The target is the CRISPR-associated endonuclease Cas2 from a Candidatus Aenigmatarchaeota archaeon, possibly just one domain of it: MEFIMVFDIPREKGSVQRQVSRLLAKTGAKQIQRSVWKSRELQELIDISSFIRKSGGDARILEERFVF

The starting binder is an antibody Fv, with VH and VL each numbered sequentially: VH: QVQLVQSGAEVKKPGSSVKVSCKASGGTNKVYYISWVRQAPGQGLEWMGWINIRLGITNYAQKFQGRVIITADESSNTAYMELNSLKSEDTAVYYCAKIKPWVTDLRKGEIGFYFDIWGQGTMVTVSS VL: DIVLTQTPLSLPVSLGDQASISCRSSQSLLASDGSNVLHWYLQKPGQSPKLLIYKATDRFSGVPDRFSGSGSGTDFTLKISRVEAEDLGVYFCSQNIRNDQVTFGAGTKLELK

Backbone model:
Amino acid sequence: MEFIMVFDIPREKGSVQRQVSRLLAKTGAKQIQRSVWKSRELQELIDISSFIRKSGGDARILEERFVF
Amino acid sequence: QVQLVQSGAEVKKPGSSVKVSCKASGGTNKVYYISWVRQAPGQGLEWMGWINIRLGITNYAQKFQGRVIITADESSNTAYMELNSLKSEDTAVYYCAKIKPWVTDLRKGEIGFYFDIWGQGTMVTVSS
Amino acid sequence: DIVLTQTPLSLPVSLGDQASISCRSSQSLLASDGSNVLHWYLQKPGQSPKLLIYKATDRFSGVPDRFSGSGSGTDFTLKISRVEAEDLGVYFCSQNIRNDQVTFGAGTKLELK
Repeated sequence: MEFIMVFDIPREKGSVQRQVSRLLAKTGAKQIQRSVWKSRELQELIDISSFIRKSGGDARILEERFVF
Repeated sequence: QVQLVQSGAEVKKPGSSVKVSCKASGGTNKVYYISWVRQAPGQGLEWMGWINIRLGITNYAQKFQGRVIITADESSNTAYMELNSLKSEDTAVYYCAKIKPWVTDLRKGEIGFYFDIWGQGTMVTVSS
Repeated sequence: DIVLTQTPLSLPVSLGDQASISCRSSQSLLASDGSNVLHWYLQKPGQSPKLLIYKATDRFSGVPDRFSGSGSGTDFTLKISRVEAEDLGVYFCSQNIRNDQVTFGAGTKLELK
């Protein structure tokens, strides 16, 4: 099952944005958009979302479903 | 099959710091999550926090926030717990333990976990 | 804070007895996925704790079937059908239902009469 993480990090915290991207890439996540990533690693997406919130950002994790 | 081996006993003075190591070895899979739990002499268990070794992401018990620093070295599969501003009440055996997590609520991102493998413990004595 | 209350604090037994240990939580430990986020550990004298039961009822690998866990919500029980010498020690329950904050019960010492 694939999950989609959508996040938002304040503009003044660009170093946090880069760190989050490196963490996501390290888990094998695939980037769809600047702040939208896809991964099967639900547990580590939850870890990263917690890190994002502690750093002053927001994150959501969505389940990917194909309509057809 | 996985074993957690901790650093040796330490004697410390009040106001100082201690850093305990926990190396995961054996087994075919890397250990991703390590927790720290302490036990004062004749007392129960007290959770301190955990780390994702691969990502370096931590979570601390509220009681220890600001005094404990948990770090990791992924290349050596080792976690570290540093406790600052030691008091006599910090005299305890400090355990590391492997976490097995699972998602309990997907919508809220809630996690349950249990400790499936424990290290041998490290006695830290804080005395004048 | 979620408080776990274990009873009894000391449980004297003879070998071969049936033993029953209670853990009561100040709040429900039943999660949205239907699991109870309550676990049992045994700490034998001079040893580290070891996992016995996770999610209230599931025996960990290698744990004998004489150990069983039951209960849901706020009231949980660990039973040992026939106590053996290797079962002596302190039993702890543990929870982490609502957040990443873990609490433990005070422990129940299983000891010979």

The site is mostly helical, combining the target's nonpolar Leu23, Leu42, Ile46, Ile48 and Phe51 with its polar or charged Lys26, Thr27, Gln43, Glu44, Asp47 and Lys54. Phe3 lies on a strand. The starting contacts come from VH, through its three CDR loops and framework Glu74. Every structure and every effect on binding described here is a computer prediction, with nothing measured.

What does VH R54T/V103L do to the starting design? It is predicted to be very harmful. VH Arg54, in CDR-H2, hydrogen-bonds to the target's Lys26 and forms a salt bridge with Glu44, while VH Val103, in CDR-H3, rests against Leu42 and Ile46. The variant cannot be placed reliably on the target. Threonine may be too short to reach Glu44, or leucine may fit poorly, but the effects cannot be separated.

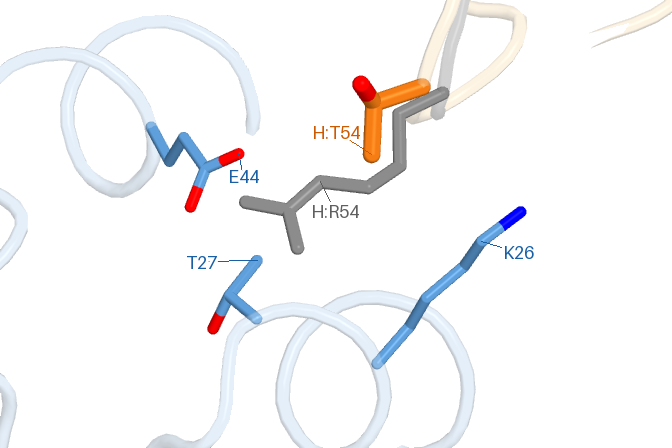
VH R54T near the target's Lys26, Thr27 and Glu44, with the old side chain gray, the new one orange and target residues blue. Dashes in these pictures mark polar contacts in a single prediction; the text follows the consensus of the predictions, so the two can differ.

How does VH L55Q/I57E fare? The calculation strongly disfavors it. In CDR-H2, Leu55 nestles among the target's Leu23, Thr27, Glu44 and Ile48, and Ile57 lies against Asp47 and Ile48. No dependable binding mode emerges for the variant. Polar groups probably suit this greasy patch badly, and glutamate could also repel Asp47.

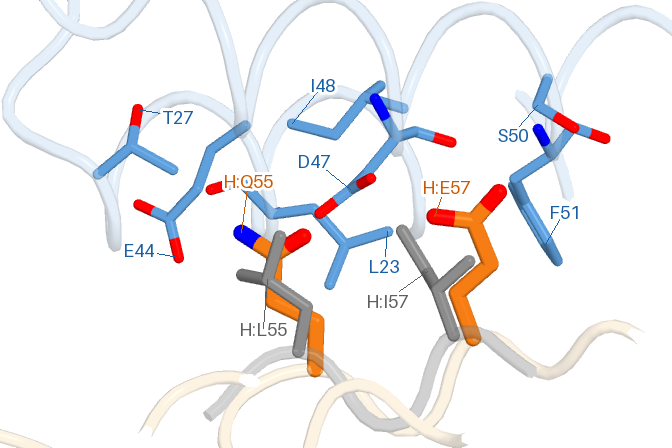
VH L55Q/I57E overlaid on the earlier pose, near target residues including Leu23, Asp47 and Ile48.

What about VH T58S/W102L? This pair is predicted to be harmless, though without benefit, so the starting design remains the working design. VH position 58 bonds to the target's Lys54 through backbone, an interaction that serine preserves. VH Trp102 only grazes the target's Gln43, and leucine makes no lasting contact, so there seems little to lose.

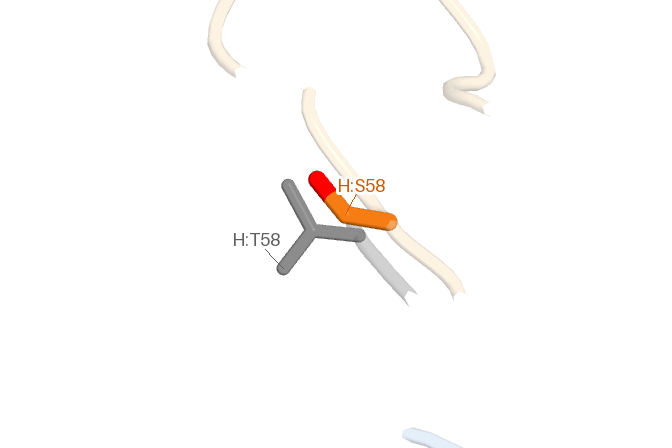
VH T58S, with no target residue near enough to be drawn.

What happens with VH L55K? A very harmful effect is predicted, and the antibody's placement becomes uncertain. Lysine might seem a partner for the target's Glu44, but leucine here also covers Leu23 and Ile48. Burying a charge against those side chains likely costs more than a salt bridge could repay.

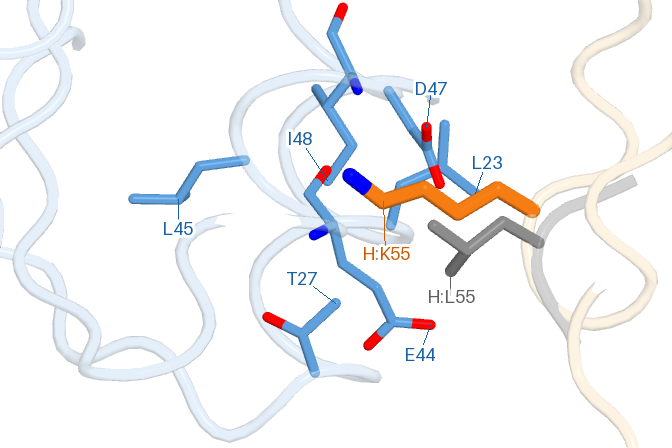
VH L55K overlaid on the earlier pose, near target residues including Leu23, Glu44 and Ile48.

And VH I57N? It is heavily disfavored by the calculation, which finds no convincing complex. Asparagine is close to isoleucine in size but polar, suggesting that the contact with the target's Asp47 and Ile48 depends on a hydrocarbon surface.

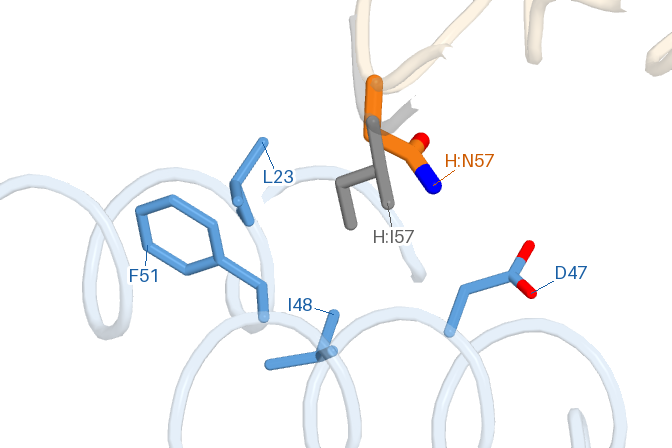
VH I57N beside the target's Leu23, Asp47, Ile48 and Phe51.

What is the effect of VH R54H? It is predicted to be helpful, and this variant becomes the working design. Histidine still lies against the target's Lys26 and keeps the hydrogen bond made through its own backbone, though another to the Lys26 backbone goes. The salt bridge to Glu44 becomes a hydrogen bond. The contacts alone do not explain the gain, but a compact, mostly neutral ring may sit more comfortably than arginine beside a positive lysine.

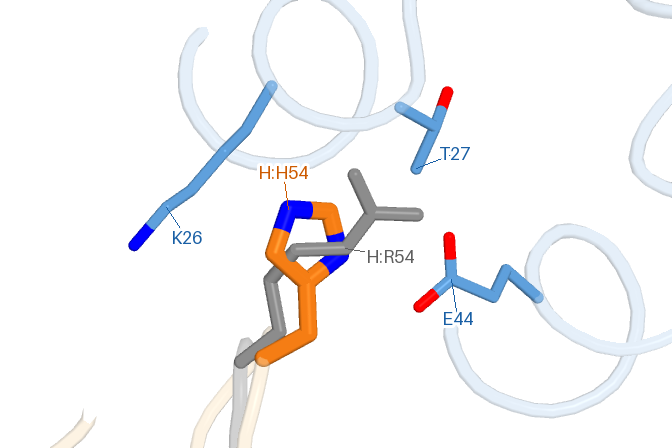
VH R54H with the target's Lys26, Thr27 and Glu44.

Where does VH Y33M/V103I lead? The calculation disfavors it by a wide margin and cannot settle on a pose. VH Tyr33, in CDR-H1, leans on the target's Gln43 and Asp47 and hydrogen-bonds to the latter, a bond methionine cannot supply. Isoleucine also adds bulk beside the target's Leu42 and Ile46, so either substitution could be responsible.

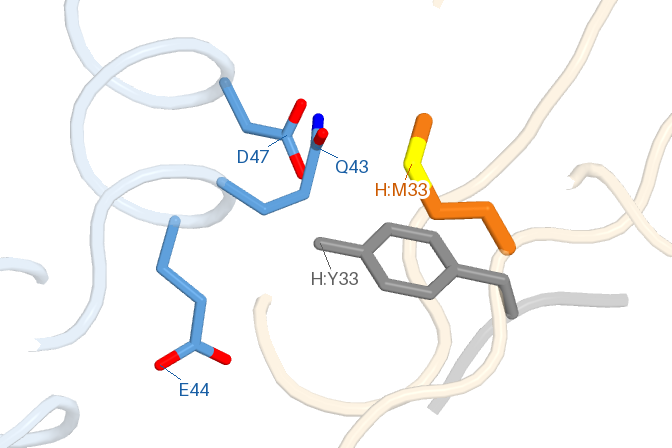
VH Y33M near the target's Gln43, Glu44 and Asp47.

How does VH L106V/I111F compare? The calculation favors it, and both CDR-H3 substitutions join the working design. Valine retains leucine's contacts with the target's Leu42 and Ile61. Phenylalanine keeps isoleucine's contact with Ile46 and extends to Gln43. The broader ring may cover this helix better, although neither substitution is tested alone.

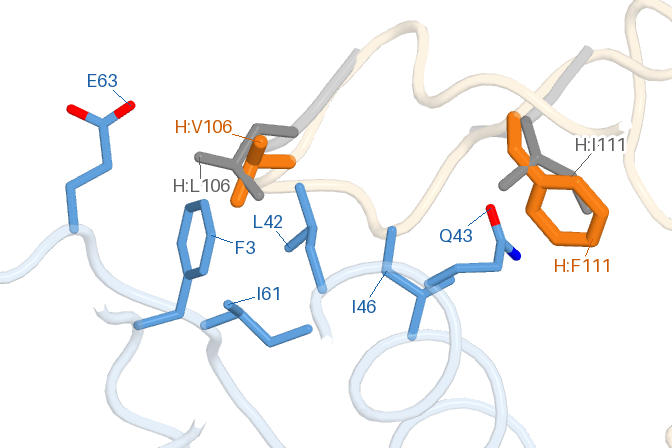
VH L106V/I111F among the target's Phe3, Leu42, Gln43, Ile46, Ile61 and Glu63.

What comes of VH L55G/I57Y? The pair is predicted to be severely harmful, leaving no trustworthy pose. Glycine removes the side chain that spans the target's Leu23, Lys26, Thr27, Glu44 and Ile48. Tyrosine may be too large for isoleucine's place against Leu23, Asp47 and Ile48.

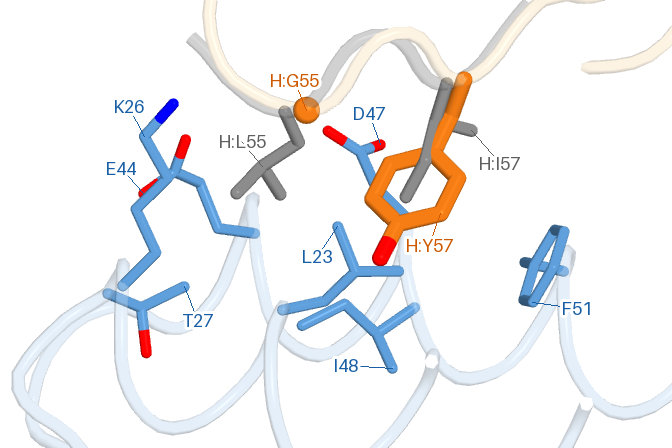
VH L55G/I57Y overlaid on the earlier pose, near target residues including Leu23, Thr27 and Ile48.

What does VH H54R/P101A do? It is strongly disfavored by the calculation. Arginine restores the salt bridge to the target's Glu44, but alanine scarcely reaches Gln43, which VH Pro101 in CDR-H3 rests against. VH Tyr32 also loses touch with Glu44. Undoing the helpful histidine probably explains part of the drop, and losing proline's contact and rigidity may add to it.

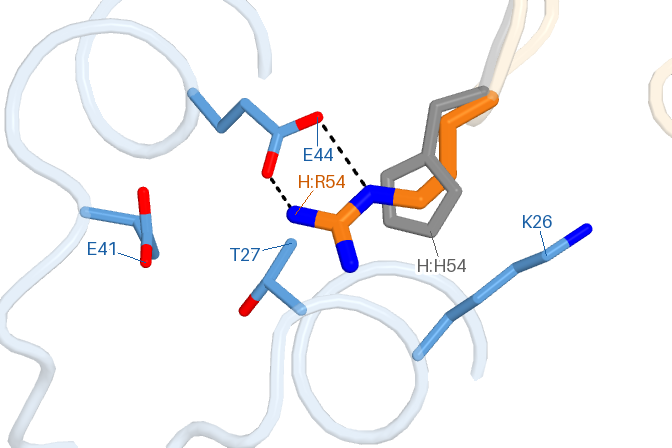
VH H54R with the target's Lys26, Thr27, Glu41 and Glu44.

What about VH Y33K/T58K? The prediction is harmless but no better, so neither substitution is kept. VH Lys33 stays against the target's Gln43 and Asp47, replacing tyrosine's hydrogen bond with a salt bridge. VH Lys58 loses the backbone bond to the target's Lys54. Elsewhere, VH Lys108 gains a backbone hydrogen bond with the target's Arg53, while VH Tyr32 and Phe111 lose their contacts with Glu44 and Gln43, respectively. Gains and losses may cancel.

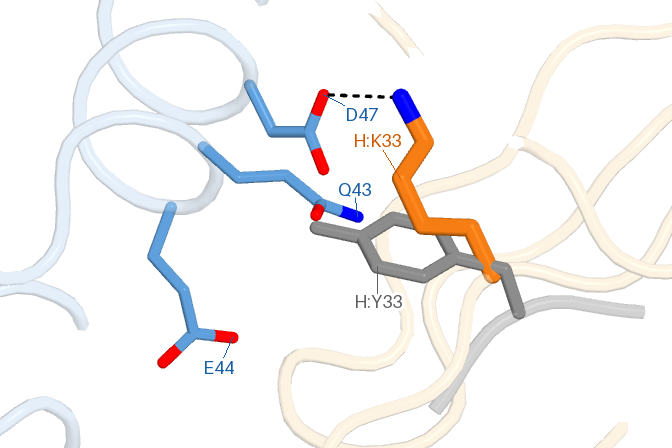
VH Y33K facing the target's Gln43, Glu44 and Asp47.

How does VH K30N/P101R turn out? It is predicted to be helpful, and the working design takes on both substitutions. VH position 30 makes no persistent target contact before or after. VH Arg101 goes well beyond proline's simple contact, hydrogen-bonding to the side chain and backbone of the target's Gln43 and forming a salt bridge with Asp47. VH Tyr32, Tyr33 and Val106 give up contacts with the target's Glu44, Gln43 and Ile61, respectively. The arginine is the likelier source of the gain, though the pairing leaves that unproven.

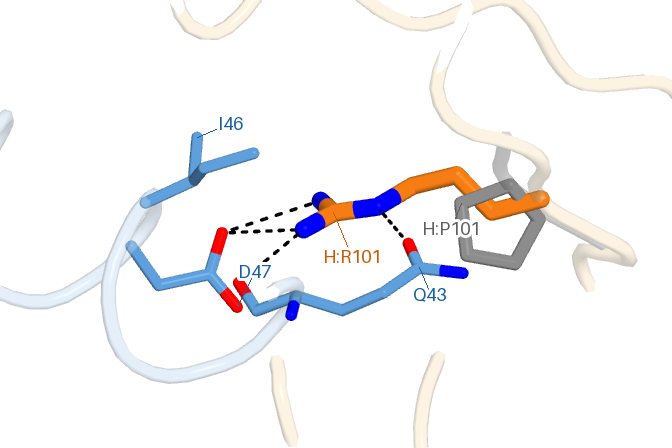
VH P101R beside the target's Gln43, Ile46 and Asp47.

What does VH V103T change? It is predicted to be harmless, with no real gain, and valine stays. Valine touches the target's Leu42, Gln43 and Ile46. Similarly shaped threonine keeps Leu42 and hydrogen-bonds to Gln43, but loses Ile46, while VH Arg101 loses a backbone bond to Gln43. The exchange appears roughly even.

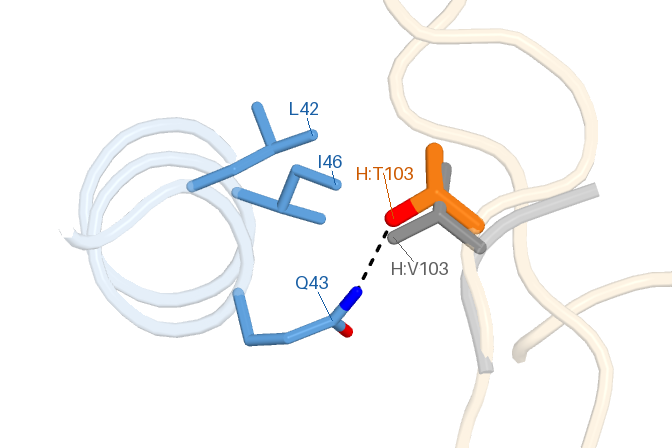
VH V103T with the target's Leu42, Gln43 and Ile46.

And VH R101A? The calculation marks it as very harmful. Alanine only brushes the target's Gln43, giving up arginine's hydrogen bonds there and its salt bridge with Asp47. VH Tyr33 regains contact with Gln43, evidently too little to compensate. This single substitution supports a major role for the arginine side chain.

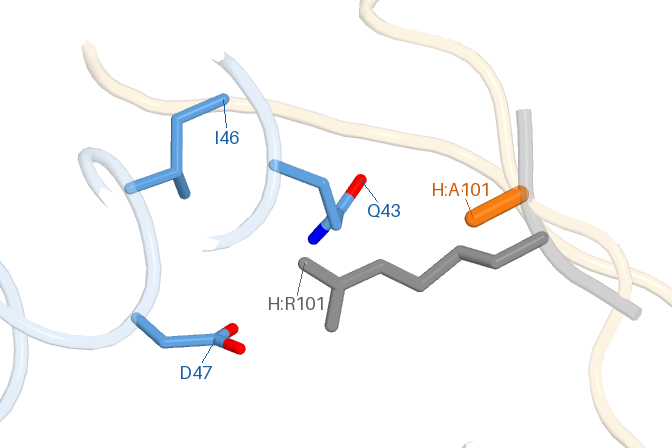
VH R101A near the target's Gln43, Ile46 and Asp47.

What happens with VH N52Y/L55D? It is sharply disfavored by the calculation, and the antibody adopts a different pose. VH Asn52 hydrogen-bonds to the target's Glu44 and Asp47, whereas tyrosine merely skims Thr27 and Glu41. Aspartate abandons leucine's patch and only just reaches the target's Gly28. A bulky ring and a negative charge near this acidic helix could each contribute.

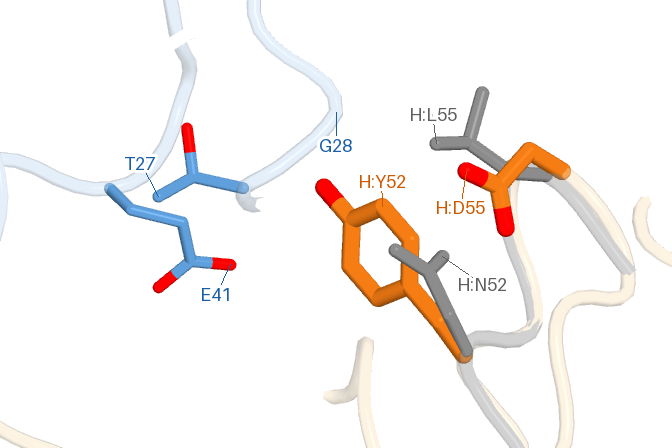
VH N52Y/L55D with the two binders superposed, near the target's Thr27, Gly28 and Glu41.

The best design overall carries VH K30N/R54H/P101R/L106V/I111F with VL unchanged. It has a confidently modelled interface and is predicted to bind far better than the start: VH: QVQLVQSGAEVKKPGSSVKVSCKASGGTNNVYYISWVRQAPGQGLEWMGWINIHLGITNYAQKFQGRVIITADESSNTAYMELNSLKSEDTAVYYCAKIKRWVTDVRKGEFGFYFDIWGQGTMVTVSS VL: DIVLTQTPLSLPVSLGDQASISCRSSQSLLASDGSNVLHWYLQKPGQSPKLLIYKATDRFSGVPDRFSGSGSGTDFTLKISRVEAEDLGVYFCSQNIRNDQVTFGAGTKLELK

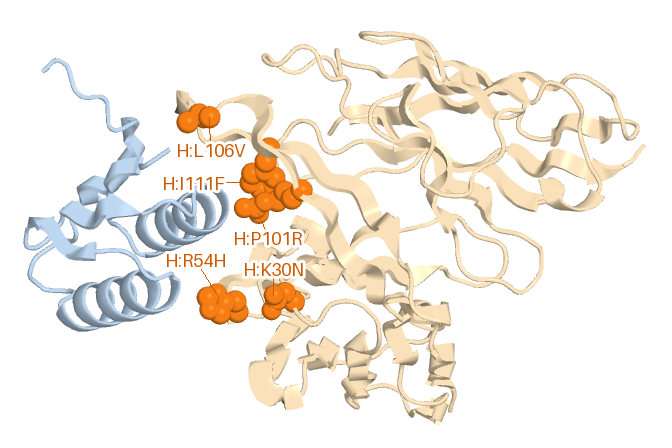
The whole final complex, with the target pale blue, the binder pale orange and side chains that differ from the start as orange spheres.

What does this target want from a binder? The predictions favor a nonpolar core of VH Leu55 and Ile57 over the target's Leu23 and Ile48, flanked by partners for its polar residues. Those partners are VH Arg101 for Gln43 and Asp47, Asn52 for Glu44 and Asp47, His54 for Lys26 and Glu44, and Glu74 for Lys26. At VH position 33, tyrosine or possibly lysine supplies a donor to Asp47.

Over the target's Leu42 and Ile46, the calculation favors VH Val106 and Phe111 as a pair, with a small branched residue, valine or threonine, at VH position 103. VH positions 58 and 102 appear more forgiving. The predictions argue most clearly against putting polar or charged side chains at VH positions 55 and 57, or trimming position 101 to alanine.